# Antibody substitutions against a VOC domain-containing protein

A phenylalanine on a β-strand marks this site on the VOC domain-containing protein of Intestinibaculum porci, with hydrophobic, polar and acidic residues around it. The binder is an antibody Fv. Every structure and outcome here is computed, and none is measured.

Target sequence: MTEHIVYVHDPKAMKAYYTDKLGFTLLAEREGPRYVLGFENTPIRIVLASRHLATDPKQANEMPSLLLKVKDIHKVYNTMRDRGVVVSDLFELGDMKTFNFADGENHYMACWQR

Starting design: VH: EVQLVQSGAEVKKPGASVKVSCKASGYYSTSGLTYWVRQAPGQGLEWIGEILPILGHINFNEKFKSRATLTVDTSTSTAYLELSSLRSEDTAVYYCARGLVEIYWGQGTLVTVSS VL: DIQMTQSPSSLSASVGDRVTITCKASQNVGNSVAWFQQKPGKAPKGLIRSGGPLSSGVPSRFSGSGSGTDFTLTISSLQPEDFATYYCQQRRSNSLTFGQGTKVEIK

In silico complex, binder last:
């Protein structure tokens, strides 16, 4: 499991956005608060943290390039789109299907399926 | 805001190569997909190719496939286009663009190919 | 590869006019068409994202419509800052191609 910290202005609101709109599951709450989120059976974990918890101001502004491998990209795409998530259209990159989406603070991520 | 800063203008002779750089600046990342477009004087936009290194994806317009190389230095957030065997019809402004939903463009790099 | 053909290649219009630009794909591209605006000496600027939503900061007088092979960019009431060249772009089926452009000029 690989954890990726996403620094946000409102961790509680973003936790709800991730669970209710993006389809993430809350796995744990740590001190800070820090919300640990998973997506389906992917080995990736997102840790939502307040920007003030970053040890370096530049770190608080960084956004990891997150690429979520999904089992059924059409289902994930349609669900996010129907919930009003900002999404690109589905398109091909080589032998993969992919789309981009934004979280509630305009952090961009992608889903892909080979 | 994401800003893409490209290397400066180049003057080349036919048969030479050029390498154009495109650095993402600021504190925000994009999805990592970078694509390259050129525009000859008075002409429209022409896609050259694209690269997404984390997924091992590189794809080209067939017109450029034999002469173009795309790379990324992830440590500096800098993408590179190298175009070899230059001809006078390769004279153009070369743009990098990054993103899939919101597209951010570099300022362009003029490459002039003349004897 | 998928060709994108814009009509017209140029047009002259007055401030306040309704302007319609069309883009035809050689194959079905679903709704995977975006529109860009380019002013002389400047990089292209996103206008309409794939699927029709406006790009950030774009005025509501711009709209995109269409699916399949036929797509339309509409400017409902042309403004002085809208005199520019407009490009459609498709990204379906592992390719990316632009239309040849439509220059909108002052009448």
């Amino acid at each position: 499991m690989t954890e990726h910290i996403v620094y946000v202005h409102d961790p509680k609101a973003m936790k709800a956005y991730y669970t209710d709109k993006l389809g993430f599951t809350l796995l744990a709450e740590r001190e800070g608060p820090r919300y640990v989120l998973g997506f389906e059976n992917t080995p990736i974990r997102i840790v939502l943290a307040s920007r003030h918890l970053a040890t370096d101001p530049k770190q608080a502004n960084e956004m990891p390039s997150l690429l979520l491998k999904v089992k059924d990209i059409h289902k994930v795409y349609n669900t996010m789109r129907d919930r009003g998530v900002v999404v690109s259209d589905l398109f091909e990159l080589g032998d993969m299907k992919t789309f981009n989406f934004a979280d509630g603070e305009n952090h961009y991520m992608a889903c892909w399926q080979r | 805001e994401v800003q893409l800063v490209q290397s400066g203008a180049e003057v080349k002779k036919p048969g030479a190569s050029v390498k154009v750089s495109c650095k993402a600046s600021g504190y925000y990342s994009t999805s990592g997909l970078t694509y390259w477009v050129r525009q000859a004087p008075g002409q429209g936009l022409e896609w050259i190719g694209e690269i997404l290194p984390i997924l091992g994806h590189i794809n080209f317009n067939e017109k450029f496939k034999s002469r173009a190389t795309l790379t990324v230095d992830t440590s500096t957030s800098t993408a590179y286009l190298e175009l070899s065997s230059l001809r006078s019809e390769d004279t153009a402004v070369y743009y990098c663009a990054r993103g899939l939903v919101e597209i951010y463009w570099g300022q362009g790099t003029l490459v002039t190919v003349s004897s | 590869d998928i060709q994108m053909t814009q009509s017209p290649s140029s047009l002259s219009a007055s401030v306040g006019d309704r302007v319609t630009i069309t883009c035809k794909a050689s194959q079905n591209v679903g709704n995977s068409v975006a529109w860009f605006q380019q002013k002389p000496g400047k990089a292209p600027k996103g206008l309409i994202r794939s699927g029709g939503p406006l790009s950030s900061g774009v005025p509501s007088r711009f709209s995109g419509s269409g699916s399949g092979t036929d797509f339309t960019l509409t400017i409902s009431s042309l403004q002085p800052e809208d005199f520019a060249t407009y490009y459609c772009q498709q990204r379906r089926s592992n390719s990316l191609t632009f239309g040849q452009g439509t220059k909108v000029e002052i009448k």

H: and L: mark the binder's heavy and light chains, and unprefixed residues belong to the target. Numbering is sequential along each chain. Each trial is built on and compared with the reference, the best design so far.

## H:Ile54→Val

Q: Does H:Ile54→Val improve recognition of the target?

A: No, predicted recognition is about the same. The pose shifts, but the smaller valine in CDR-H2 still rests against Leu67. The starting design remains the reference.

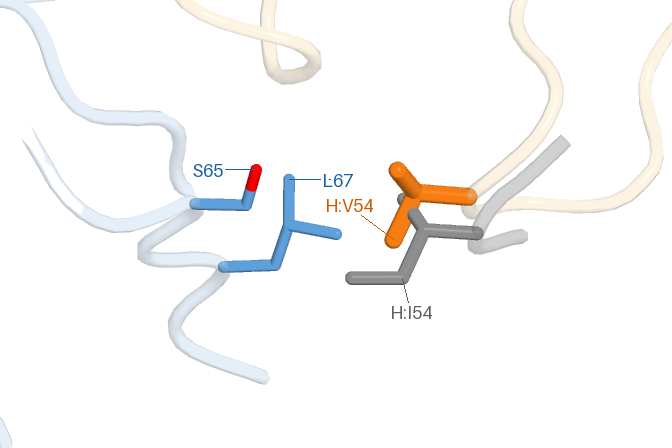
H:Ile54→Val beside Ser65 and Leu67, with the old side chain gray, the new one orange and target residues blue. Dashes in these pictures mark polar contacts in a single prediction; a bond that most other predictions lack is treated as absent in the text.

## L:Arg91→Tyr/L:Ser93→Gly

Q: What would you expect L:Arg91→Tyr/L:Ser93→Gly to do to binding strength?

A: Probably weaken it, so neither is kept. In CDR-L3, the arginine lies against Phe91 and the serine grazes Glu92. The variant cannot be placed reliably, leaving its contacts unknown.

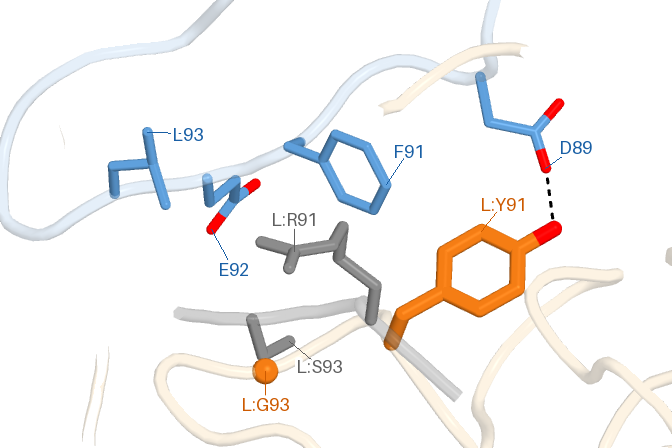
L:Arg91→Tyr/L:Ser93→Gly with Asp89, Phe91, Glu92 and Leu93.

## H:Leu55→Ile/L:Arg91→Tyr

Q: Does H:Leu55→Ile/L:Arg91→Tyr enhance binding?

A: No, it reduces predicted binding, and the reference stands. The CDR-H2 leucine contacts Leu67, Met96 and Trp112, while the variant's pose is uncertain. Suspicion falls on the tyrosine substitution, shared with the previous trial.

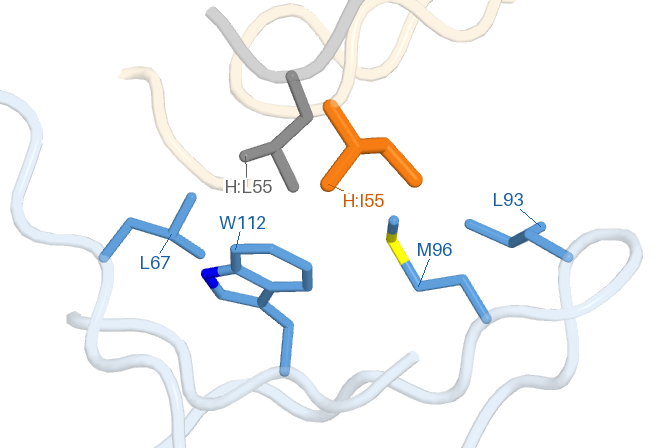
H:Leu55→Ile with Leu67, Leu93, Met96 and Trp112.

## H:Tyr28→Met/H:Leu55→Phe

Q: Does H:Tyr28→Met/H:Leu55→Phe confer better recognition?

A: No, modelled recognition hardly changes, and neither is kept. H:28 makes no lasting contact either way. Although the pose shifts, phenylalanine keeps leucine's hydrophobic partners.

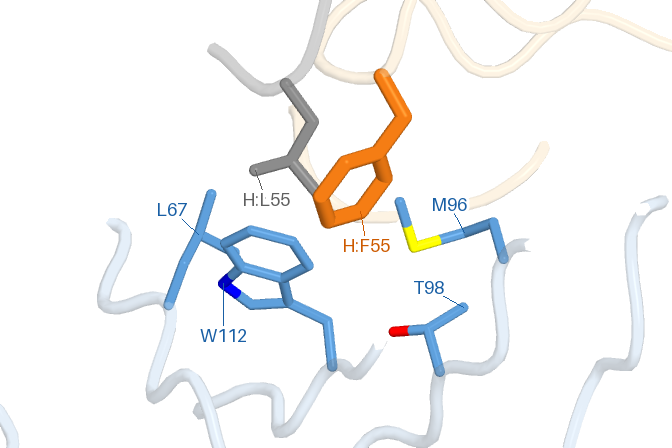
H:Leu55→Phe with Leu67, Met96, Thr98 and Trp112.

## L:Arg91→Phe

Q: What should L:Arg91→Phe do to binding, if anything?

A: It is expected to weaken it, so arginine stays. An aromatic ring might seem a natural partner for Phe91, yet no dependable pose emerges. Arginine apparently supplies something a ring cannot.

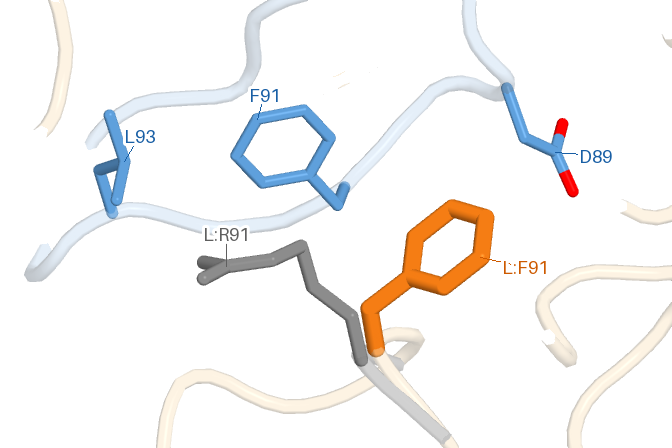
L:Arg91→Phe, laid onto the earlier design's pose, with Asp89, Phe91 and Leu93.

## H:Gly99→Glu

Q: Does H:Gly99→Glu enhance binding?

A: Yes, it greatly enhances predicted binding, and this variant becomes the reference. Glycine in CDR-H3 makes no stable contact, whereas glutamate leans on Phe91. The pose shifts, bringing H:Leu33 onto Phe91, H:Leu52 onto Leu93 and H:Leu55 onto Thr98. This broader packing plausibly outweighs the repulsion between glutamate and nearby Asp89.

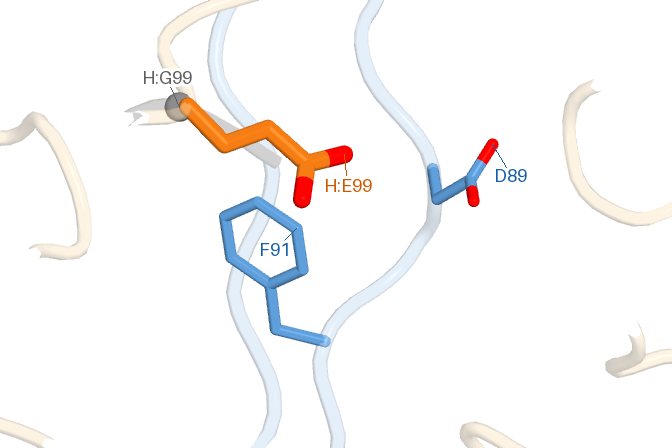
H:Gly99→Glu with Asp89 and Phe91, the old binder laid onto the new pose.

## L:Ser50→Leu/L:Arg91→His

Q: Does L:Ser50→Leu/L:Arg91→His improve recognition?

A: No, predicted recognition worsens, and both are dropped. In the new reference, the CDR-L2 serine hydrogen-bonds to Asp89 and the arginine forms a salt bridge with it. Leucine loses contact, and histidine sits against Phe91 instead. Depriving Asp89 of polar partners is the likely cost.

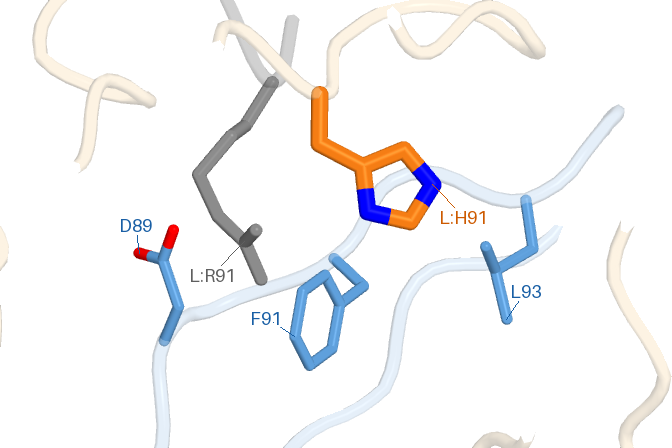
L:Arg91→His with Asp89, Phe91 and Leu93.

## L:Ser50→Tyr/L:Asn94→Val

Q: How would you expect L:Ser50→Tyr/L:Asn94→Val to affect binding?

A: It is predicted to weaken it, so the reference stands. Tyrosine touches Asp89 and Phe91 without serine's hydrogen bonds, and valine cannot reproduce asparagine's bond to the Gly94 backbone. Packing on Phe91, Leu93 and Thr98 by the heavy chain also recedes. A new bond from L:Ser32 to Asp89 seems insufficient compensation.

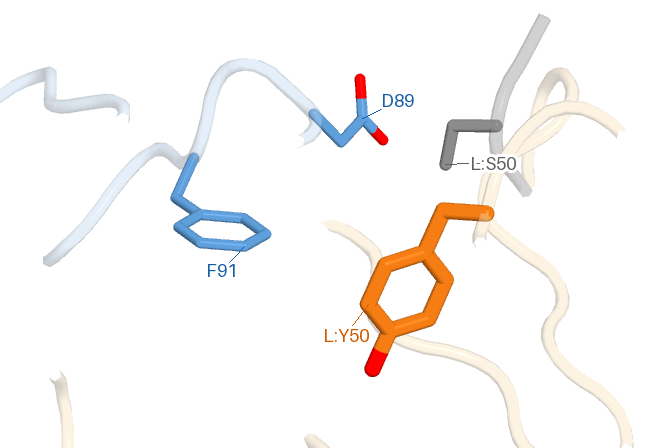
L:Ser50→Tyr with Asp89 and Phe91.

## H:Ser29→Arg

Q: Does H:Ser29→Arg enhance binding?

A: No, it reduces computed binding and is discarded. The CDR-H1 serine only brushes Tyr108, while arginine hydrogen-bonds to the Met63 backbone. However, H:Ser31 loses its bonds to Asn100, perhaps a poor trade even though H:Glu99 gains a backbone bond there.

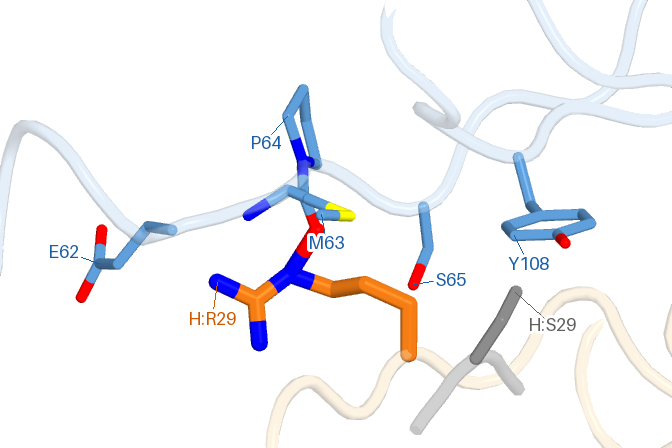
H:Ser29→Arg with Met63, Ser65 and Tyr108.

## H:Glu50→Ala/H:Leu55→Asn

Q: Does H:Glu50→Ala/H:Leu55→Asn confer improved recognition?

A: No, predicted recognition is essentially unaffected, and neither is kept. H:50 only skims the target either way. Asparagine retains Leu67 but gives up Met96, Thr98 and Trp112, while H:Leu52 picks up Thr98. Much of H:Leu55's packing appears dispensable.

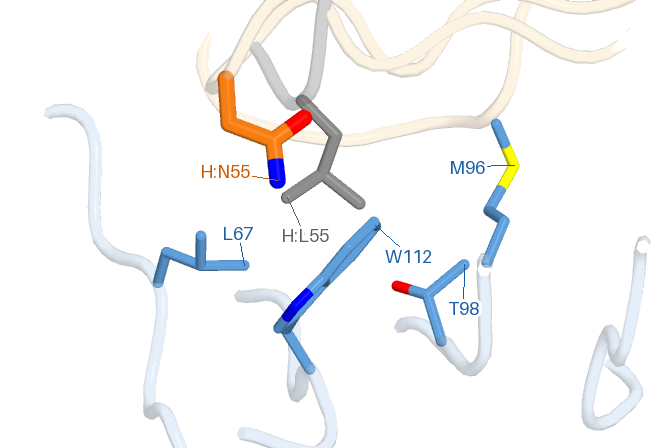
H:Leu55→Asn with Leu67, Met96, Thr98 and Trp112.

## H:Leu52→Ile/L:Pro53→Arg

Q: What would you expect H:Leu52→Ile/L:Pro53→Arg to do to binding?

A: Probably strengthen it, and both enter the reference. Where proline has no steady contact, the CDR-L2 arginine forms a salt bridge with Asp89 and hydrogen-bonds to Tyr77 and the backbones of Val87 and Ser88. Isoleucine touches Leu93 more lightly than leucine, CDR-H1 gains bonds to Ser65, and L:Asn94 loses its bond to Gly94. The arginine's network is a plausible explanation, though neither substitution is tested alone.

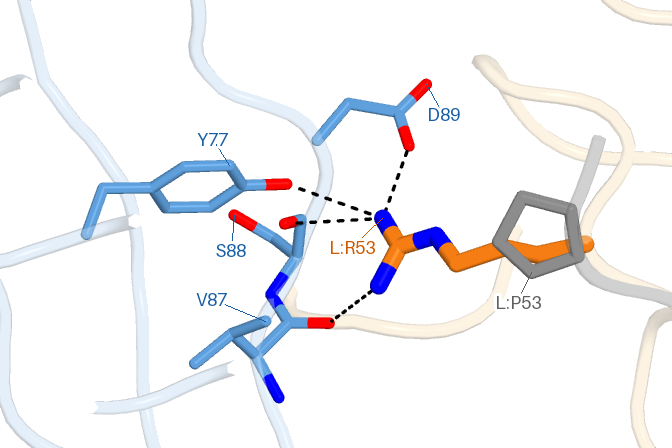
L:Pro53→Arg with Tyr77, Val87, Ser88 and Asp89.

## H:Ile52→Val/L:Arg91→Glu

Q: Does H:Ile52→Val/L:Arg91→Glu enhance binding?

A: No, it sharply reduces predicted binding, and both are dropped. Valine, like isoleucine, makes only glancing contact. Glutamate replaces the salt bridge to Asp89 with a like charge, probably turning attraction into repulsion.

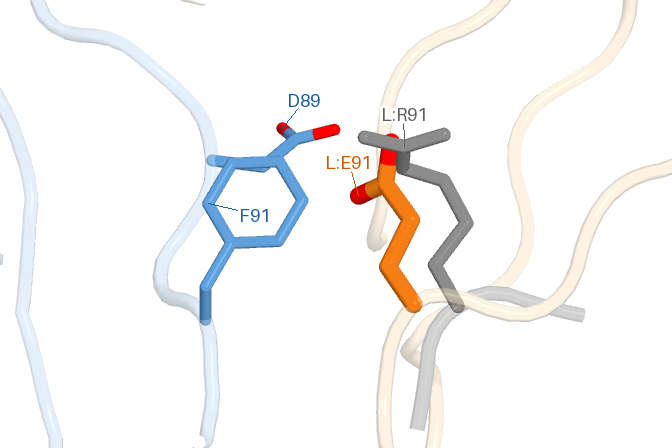
L:Arg91→Glu with Asp89 and Phe91.

## H:Val101→Tyr/L:Arg53→Ile

Q: Does H:Val101→Tyr/L:Arg53→Ile improve recognition?

A: No, modelled recognition is far worse, and the reference stands. The CDR-H3 valine nestles against Val86, Val87, Ser88 and Tyr108, but the bulkier tyrosine keeps only Val86 and Tyr108. Isoleucine loses the arginine's entire polar network. Either loss could contribute.

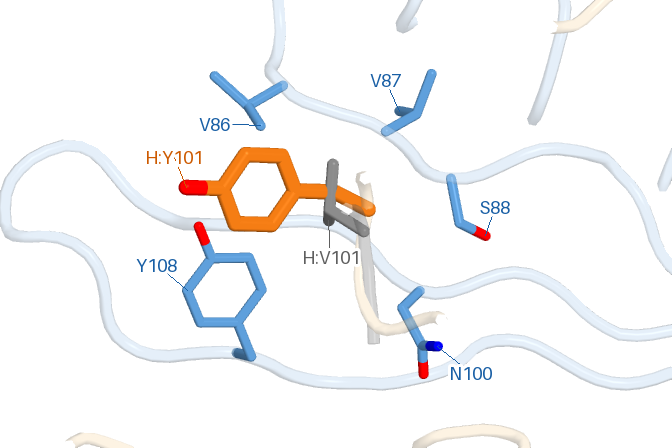
H:Val101→Tyr with Val86, Val87, Ser88 and Tyr108.

## H:Ile52→Val/H:His57→Tyr

Q: What would you expect H:Ile52→Val/H:His57→Tyr to do to binding strength?

A: Probably nothing, so neither is kept. Valine settles against Leu93, and tyrosine adds Met96 to histidine's Leu93 contact without evident benefit. Valine's tolerance here points to L:Arg91→Glu as the main liability in their earlier pairing.

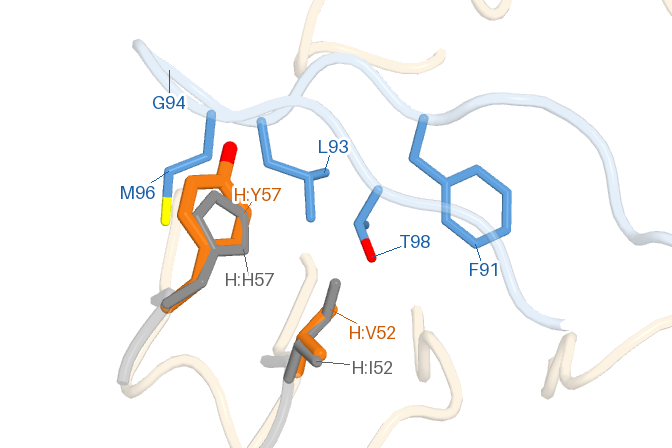
H:Ile52→Val/H:His57→Tyr with Phe91, Leu93, Met96 and Thr98.

## H:Ser31→Leu/L:Leu96→Arg

Q: Does H:Ser31→Leu/L:Leu96→Arg enhance binding?

A: Yes, it enhances predicted binding, and both join the reference. H:Leu31 gives up serine's side-chain bond to Asn100, keeps the backbone bond, and fits against Ser65, Leu67, Tyr108 and Met109. L:96, previously without steady contact, now hydrogen-bonds to the Glu92 backbone. These gains apparently outweigh lost CDR-H1 bonds to Ser65 and Tyr108, but the credit cannot be divided.

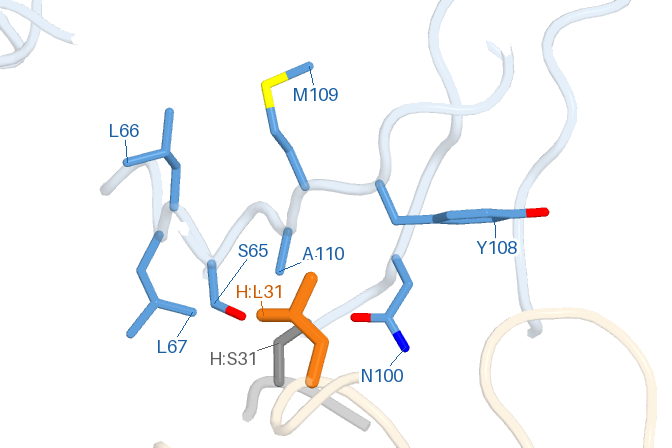
H:Ser31→Leu with Ser65, Leu67, Asn100, Tyr108 and Met109.

## H:Leu55→Gln/L:Arg53→Phe

Q: Does H:Leu55→Gln/L:Arg53→Phe confer better recognition?

A: No, predicted recognition is about the same, and the reference stands. Glutamine keeps Leu67 and Met96 and hydrogen-bonds to Thr98. Phenylalanine trades the arginine's polar network for contact with Arg81, while L:Arg49 forms a salt bridge with Asp89, which may cushion the loss.

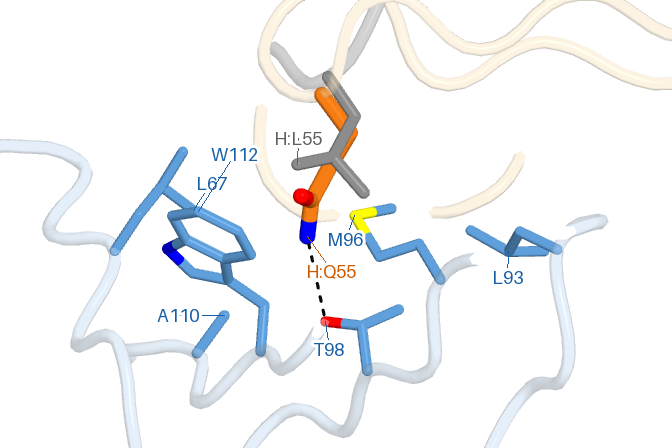
H:Leu55→Gln with Leu67, Met96, Thr98 and Trp112.

## The final design

The best design carries H:Ser31→Leu/H:Leu52→Ile/H:Gly99→Glu/L:Pro53→Arg/L:Leu96→Arg. It is predicted to bind far better than the start, with a confidently modelled interface.

Final sequence: VH: EVQLVQSGAEVKKPGASVKVSCKASGYYSTLGLTYWVRQAPGQGLEWIGEIIPILGHINFNEKFKSRATLTVDTSTSTAYLELSSLRSEDTAVYYCARELVEIYWGQGTLVTVSS VL: DIQMTQSPSSLSASVGDRVTITCKASQNVGNSVAWFQQKPGKAPKGLIRSGGRLSSGVPSRFSGSGSGTDFTLTISSLQPEDFATYYCQQRRSNSRTFGQGTKVEIK

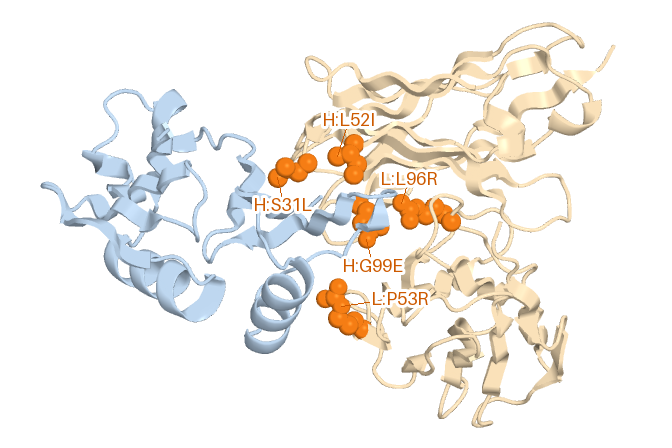
The final complex, with the target pale blue, the binder pale orange and side chains that differ from the start as orange spheres.

## What this target wants from a binder

The predictions favor positive charges and hydrogen-bond donors around Asp89, especially L:Arg91, supported by the small L:Ser50. L:Arg53 extends this network, though it appears replaceable when other contacts compensate. Nearby, L:Arg92 and L:Arg96 engage Glu92, and L:Asn94 bonds to the Gly94 backbone in the final model.

They also favor aliphatic side chains around Tyr108, namely H:Leu31, H:Leu100 and the compact H:Val101, along with backbone bonds to Asn100. At H:99, glutamate reaching Phe91 is strongly preferred to glycine despite its charge. CDR-H2, covering Leu67, Leu93 and Met96, tolerates varied side chains.

The predictions argue against aromatic or acidic residues at L:91 and arginine at H:29. On the less certain evidence of paired substitutions, they also discourage bulk at L:50 or H:101 and valine at L:94.